# Side-chain replacements in a minibinder against an SDR oxidoreductase

The chemical problem at this site was to fit one small protein against a surface that mixed nonpolar side chains, glycine-rich loops with exposed backbone, and charges of both signs. The target was an SDR family NAD(P)-dependent oxidoreductase from Actinomycetes, and the binder was a 68-residue minibinder with three helices. All structures and binding effects described here were computed predictions, not measurements.

Target sequence: MRTALVTGAERGLGLETARALLRLGFTVELGVFDVVEGERARRELAEFEYVGTVPLDVRDDRSIEKAFDEIGERHGVLDVLVNNAGVTGMASAAEVTRAQLEEIFHVNAFGPVLVTKAALPLLRRSASARIVNVSSGGGSLARASAFAGSGLPALPILAYATSKSALNMITVQTDLMLRGDPQLRHIKVNAVSPGTSATHVSGFQGQSPAEGARIIVQLATIEDDGPSGGFFELDGPVPW

Starting binder: MLIFYEVLELLEEFAELLSDDEEFEEMIEKFAELIENGADEEEIKKLFEDIMEYINKNKDKFKVVRYN

Computed backbone of the complex, before any changes:
Amino acid sequence: MRTALVTGAERGLGLETARALLRLGFTVELGVFDVVEGERARRELAEFEYVGTVPLDVRDDRSIEKAFDEIGERHGVLDVLVNNAGVTGMASAAEVTRAQLEEIFHVNAFGPVLVTKAALPLLRRSASARIVNVSSGGGSLARASAFAGSGLPALPILAYATSKSALNMITVQTDLMLRGDPQLRHIKVNAVSPGTSATHVSGFQGQSPAEGARIIVQLATIEDDGPSGGFFELDGPVPW
Amino acid sequence: MLIFYEVLELLEEFAELLSDDEEFEEMIEKFAELIENGADEEEIKKLFEDIMEYINKNKDKFKVVRYN
């Protein structure tokens, strides 16, 4: 039986990713910032015997350390890490503040780096460890650059978009490090764009959170000859 | 048309942040509907511009949000 940790699993895409992994027979730990919401999420999954919660604020080194101490004690190994915790926020380049940048980068970029670092001792023990970084199509430089020719006003998403571009490079650099270490080179790491994860946009044919979770689960369960160091959506590779 | 789908994906990522804002959700739902039904591009563009105006009018709401 394989063990997974999903960060930001209180609701939405993280919760649906955890549900999909449980349906595949994983033991799943819900990494949650809000422990009250985390318990509510666990109860929604109560039909599964092997679902737990662990407090995990990806901005806090002690929280990260304690979470992996608990996971190590409970499971001894980690087969899947999903770095899903994230925040968004809007401001134009002329209006963005240092505080917005810091908060968005702490969660979306620094968090995955530090969580992954803490997870490595447990991921190393897995025969088929997988890391999935939940990015966004908004982090694609190619897509953002092509937008300039559209004649449309740009969404004011500088901090969010740059944090996801950073996560894309973090994915590449993590993969390079893993490949260079004989004890870690079996670990695969990929970034994904889940498309829509809006749970409250019901009533039209946009993607549900369950559909957004499909690419995450696909990369979390990829075979040994599958990719590492890439950026994907359900339709295939996304340009950086 | 692909660029409208990419914008819609981004808008939906942000719509979860404001799940109690029915007006924003309705605008996104209509935007998605126009795209999926192949509406005239000028109609889609006009609705997107209305969404942008709404975002600008409500900047404090859109500035800092917590979601996974």

Each design was compared with its parent sequence, the best binder up to that point. Residues belong to the binder unless identified as the target's.

1. I'd call F48M/M52V/Y67F a predicted loser for binding the target. In helix 3, M48 kept target L152, P153 and L155 and added F147, while the shorter V52 held target P153 but lost L155. In the C-terminal loop, F67 settled against target V87. No single replacement could be blamed, and the starting sequence remained the parent.

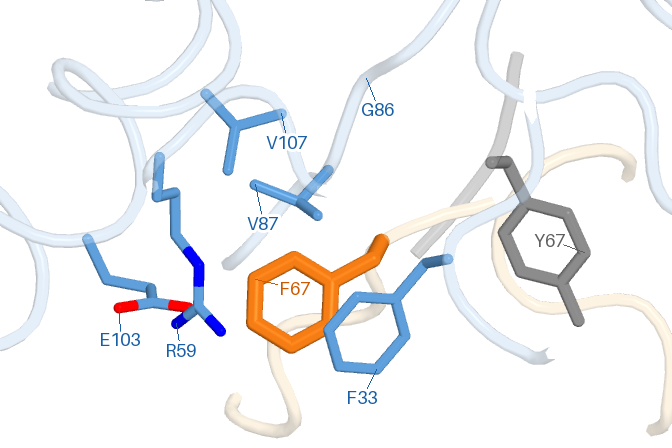
Y67F near target R59, V87 and E103 (blue), with the old side chain gray, the new one orange and the old binder laid onto the new pose. The close-ups each come from a single predicted structure, whose polar contacts are dashed; the text goes by what most predictions agree on, which may be fewer bonds.

2. As far as predicted binding went, N68R was neutral. N68 had rested against target G8 and made a backbone hydrogen bond with target G86. Arginine lost both and sat near the like charge of target R11. These contacts did not explain the absence of a penalty, and the replacement was not kept.

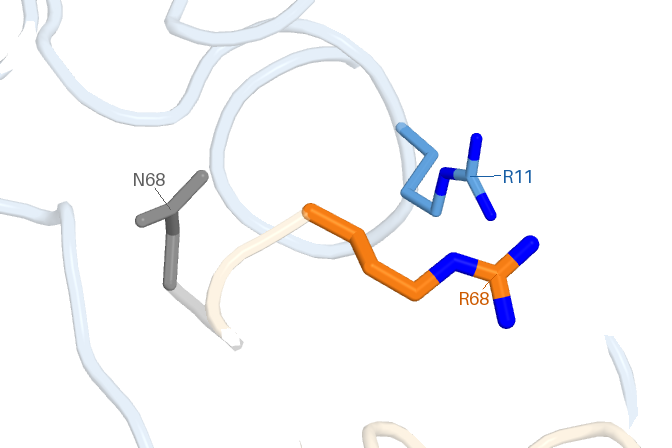
N68R beside target R11, with the old binder superimposed on the new pose.

3. The binder bearing V7D was predicted to stick to the target worse than the parent sequence. In helix 1, valine had lain against target F147, whereas aspartate met target L155. E13 also lost its hydrogen bonds to target S136 and Y160. A carboxylate was probably costly to bury among these nonpolar side chains, and V7 stayed.

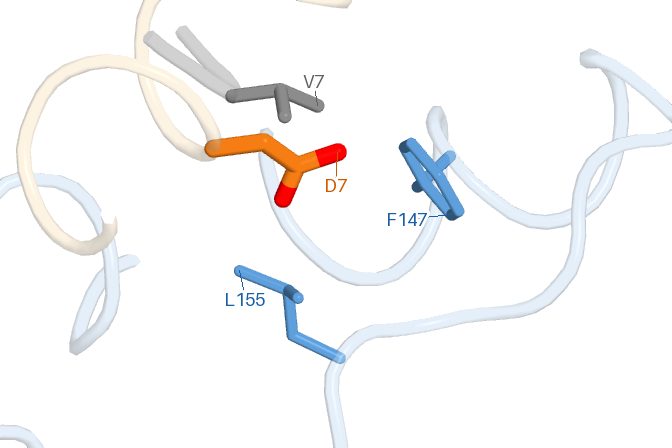
V7D with target F147 and L155.

4. I'd call E6Y a winner for modelled binding. Glutamate in helix 1 had formed a salt bridge with target R143. Tyrosine gave up the charge pair but still lay against target R143 and extended to A144 and F147. Nearby, V7 gained target L155 and L8 gained target T196. Broad coverage by a ring apparently outweighed the salt bridge, and E6Y entered the parent sequence.

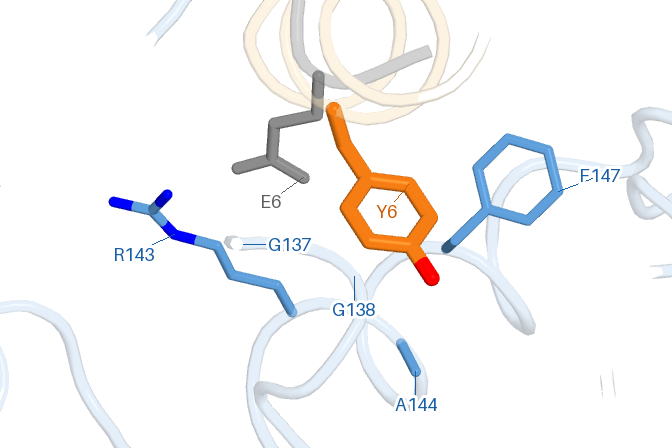
E6Y with target R143, A144 and F147.

5. For binding the target, E9D was computed to be neutral. E9, in helix 1, had hydrogen-bonded to target S193 and the backbone of target G137. The shorter aspartate bonded instead to the side chain and backbone of target T196, still touching target G195. One set of polar partners seemed to substitute for another, and E9 was retained.

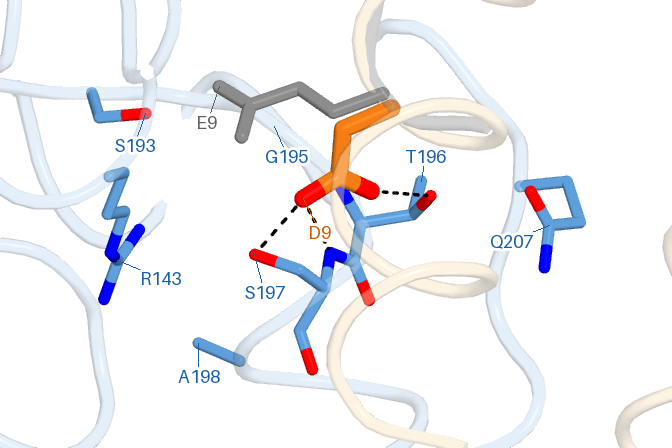
E9D with target S193, G195 and T196.

6. The binder bearing K63A was expected to stick as well as the parent sequence. This helix 3 residue hydrogen-bonded to target Q100 through its backbone, which alanine also did. The lysine side chain therefore appeared to contribute little, and the parent was unchanged.

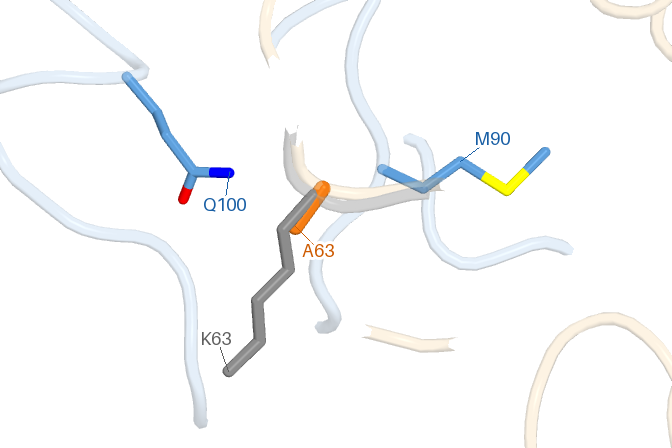
K63A with target M90 and Q100.

7. On the prediction, I'd call L17N/A32P/K63D a loser. N17 added a hydrogen bond to target T88, and D63 bonded to target Q100 through its side chain instead of its backbone. P32, like alanine, only grazed the target near S197. Proline may have strained helix 2, or the polar replacements may have been costly to desolvate, but the effects were not separated. None was kept.

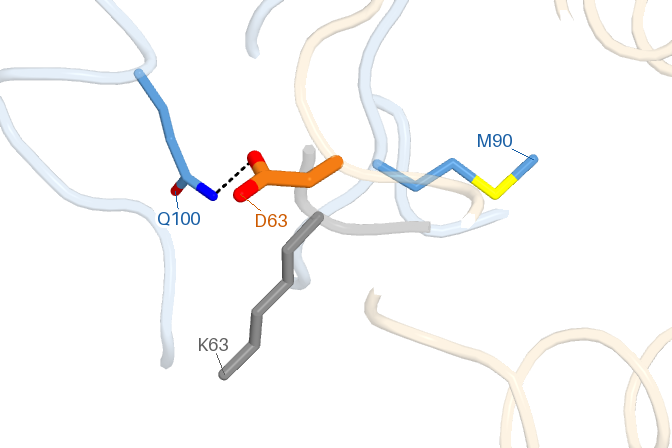
K63D with target M90 and Q100.

8. As far as modelled binding went, V65L was beneficial. Both side chains sat in the C-terminal loop against target V87, E103 and I104, so the longer leucine presumably filled the same patch more snugly. Contacts also shifted elsewhere: E9 gained target T196 and E36 gained target A198, while Y67 lost target R59 and V107. V65L was carried forward with E6Y.

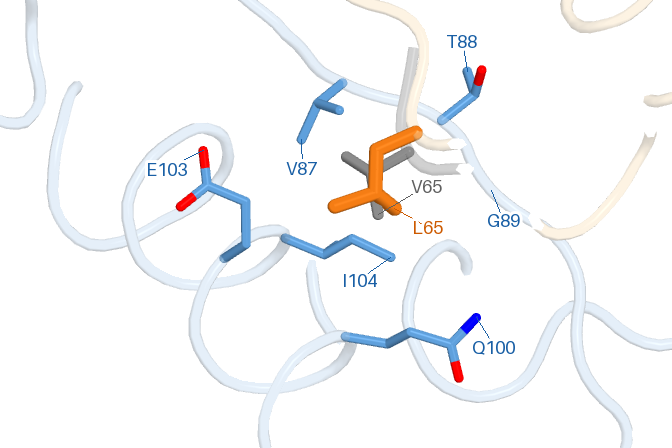
V65L with target V87, E103 and I104.

9. The binder bearing Y67N was predicted to stick far worse than the parent sequence. Tyrosine had lain against target V87 and E103 and hydrogen-bonded to the latter. Asparagine merely brushed target G86 and V87. Although polar, it probably lacked the reach for that bond and the surface to replace the ring. Y67 stayed.

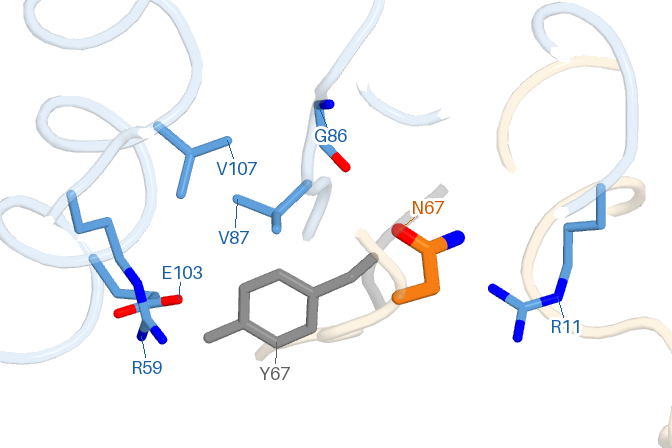
Y67N with target G86, V87 and E103.

10. I'd call E9N neutral for predicted binding. In this parent, E9 hydrogen-bonded to target G137 and S193 and formed a salt bridge with target R143, but lay near the negative charge of target E233. Asparagine bonded to the backbone of target T196 instead. Losing an attraction and a repulsion together may have balanced out, and the parent was retained.

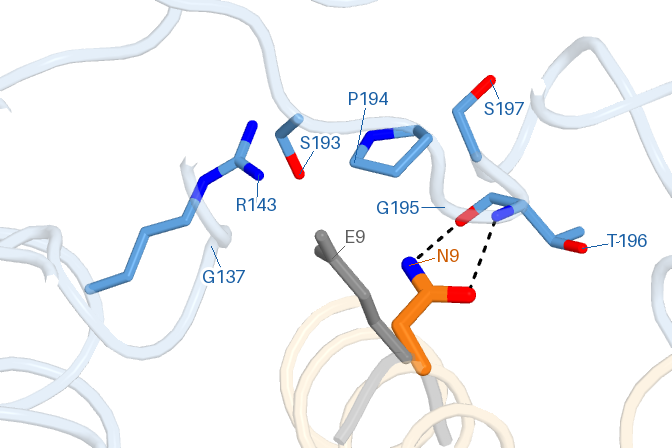
E9N with target G137, R143, S193 and T196.

11. For binding the target, F4Y/F14L/Y67Q was computed to be strongly detrimental. Y4 preserved the contact with target L152. L14 kept target T88 and M90 but fell short of G89, I157 and Y160, and Q67 kept target V87 but lost E103. Design 9 made the loss of Y67 a likely contributor, although shrinking F14 could also have mattered. All three were dropped.

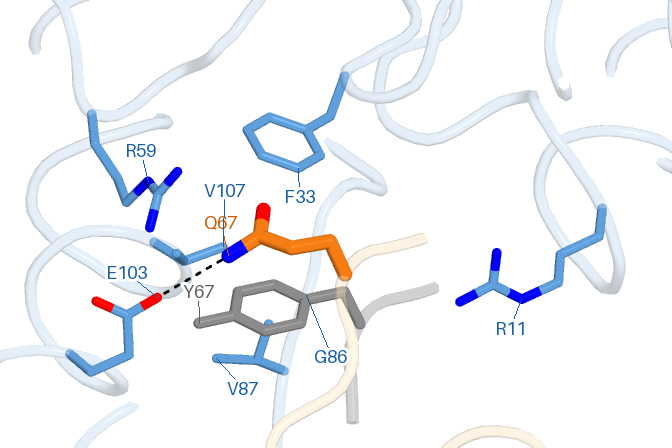
Y67Q with target V87, E103 and V107.

12. The binder bearing I3E was expected to hold the target about as well as the parent sequence. Near the start of helix 1, glutamate kept isoleucine's contacts with target F147 and S150 and added target L152. Its methylene groups may have supplied the packing while the charge stayed in water. The replacement was not adopted.

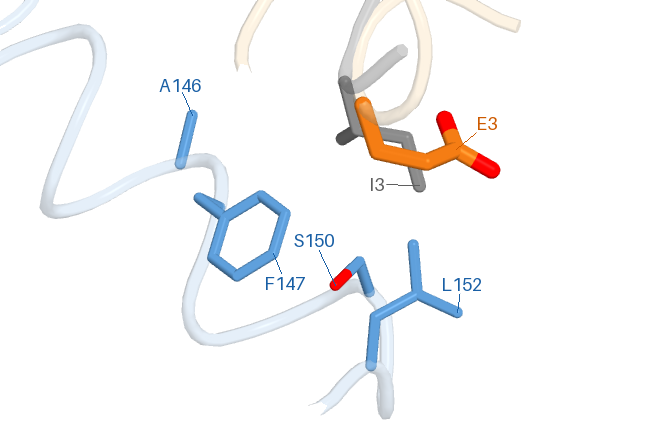
I3E with target F147, S150 and L152.

13. I'd call Y6K a loser for computed binding. Lysine formed a salt bridge with target E233, but brought a positive charge close to target R143 and abandoned target A144 and F147. Both glutamate and lysine had now fallen short of tyrosine, suggesting that ring packing was worth more here than either salt bridge. Y6 stayed.

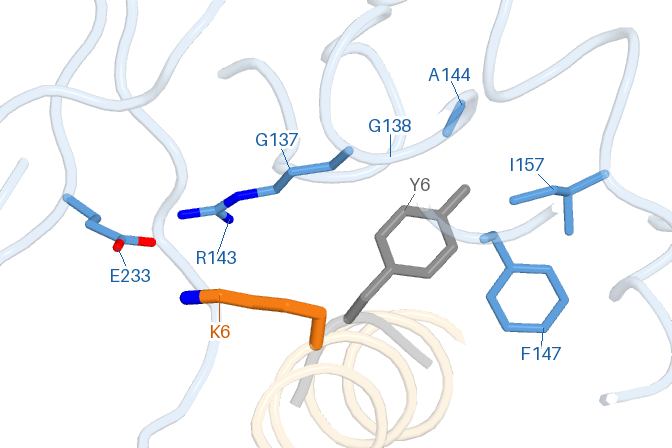
Y6K with target R143, A144, F147 and E233.

14. As far as predicted binding went, F48V was detrimental. From helix 3, phenylalanine had spanned target F147, L152 and P153, whereas valine reached only L152. E49 picked up target P153, but the small, branched valine probably left too much of this nonpolar patch uncovered. The parent was unchanged.

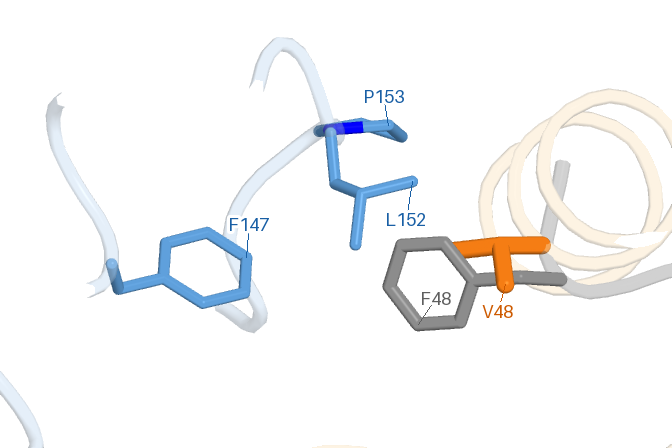
F48V with target F147, L152 and P153.

15. The binder bearing L10I/F48Y/E49L was predicted to stick better than the parent sequence. Y48 kept the ring contacts with target F147, L152 and P153 and added a hydrogen bond to the P153 backbone. L49 lay against target P153, where glutamate had only skimmed target L152. I10 retained target G138, L155 and I157 but lost Y160. A closer fit around the target's proline was a plausible cause, though no replacement was tested alone. All three were kept.

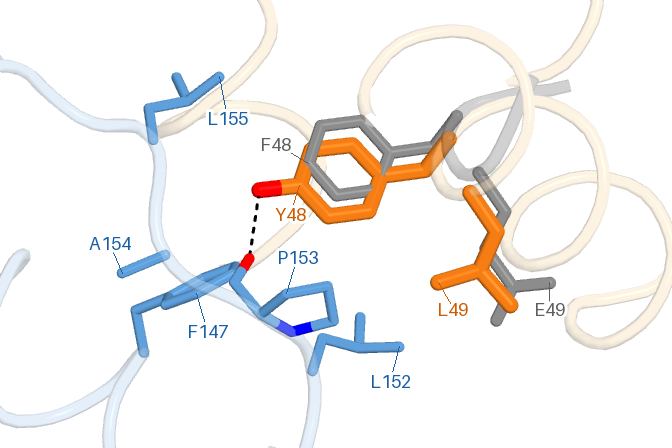
F48Y/E49L with target F147, L152, P153 and L155.

The best design overall was design 15, which carried E6Y/L10I/F48Y/E49L/V65L and was predicted to bind far better than the starting sequence, with a confidently modelled interface.

Final binder: MLIFYYVLEILEEFAELLSDDEEFEEMIEKFAELIENGADEEEIKKLYLDIMEYINKNKDKFKVLRYN

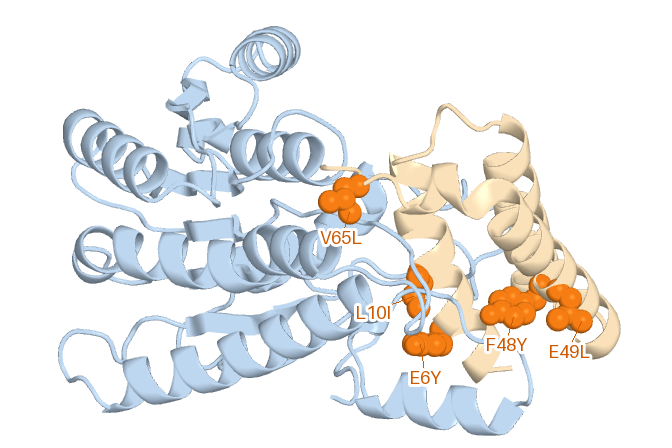
The final complex, with the target pale blue, the binder pale orange and the side chains that differ from the start as orange spheres.

The predictions favored an interface shared among helix 1, helix 3 and the C-terminal loop. On helix 1, they preferred tyrosine at position 6 against target R143, A144 and F147, and a nonpolar residue at 7 beside target F147 and L155. I10 and F14 added packing and E13 hydrogen-bonded to target S136 and Y160, although their individual worth was not isolated. On helix 3, they favored an aromatic ring at 48 over target F147, L152 and P153, accompanied in the best design by leucine at 49. In the loop, they favored leucine at 65 and tyrosine at 67 against target V87 and E103.

Positions 3, 9, 63 and 68 tolerated the single replacements tried without predicted gain. The predictions argued against charge at 6, aspartate at 7 and a small side chain at 48, and most strongly against exchanging the ring at 67 for a short amide.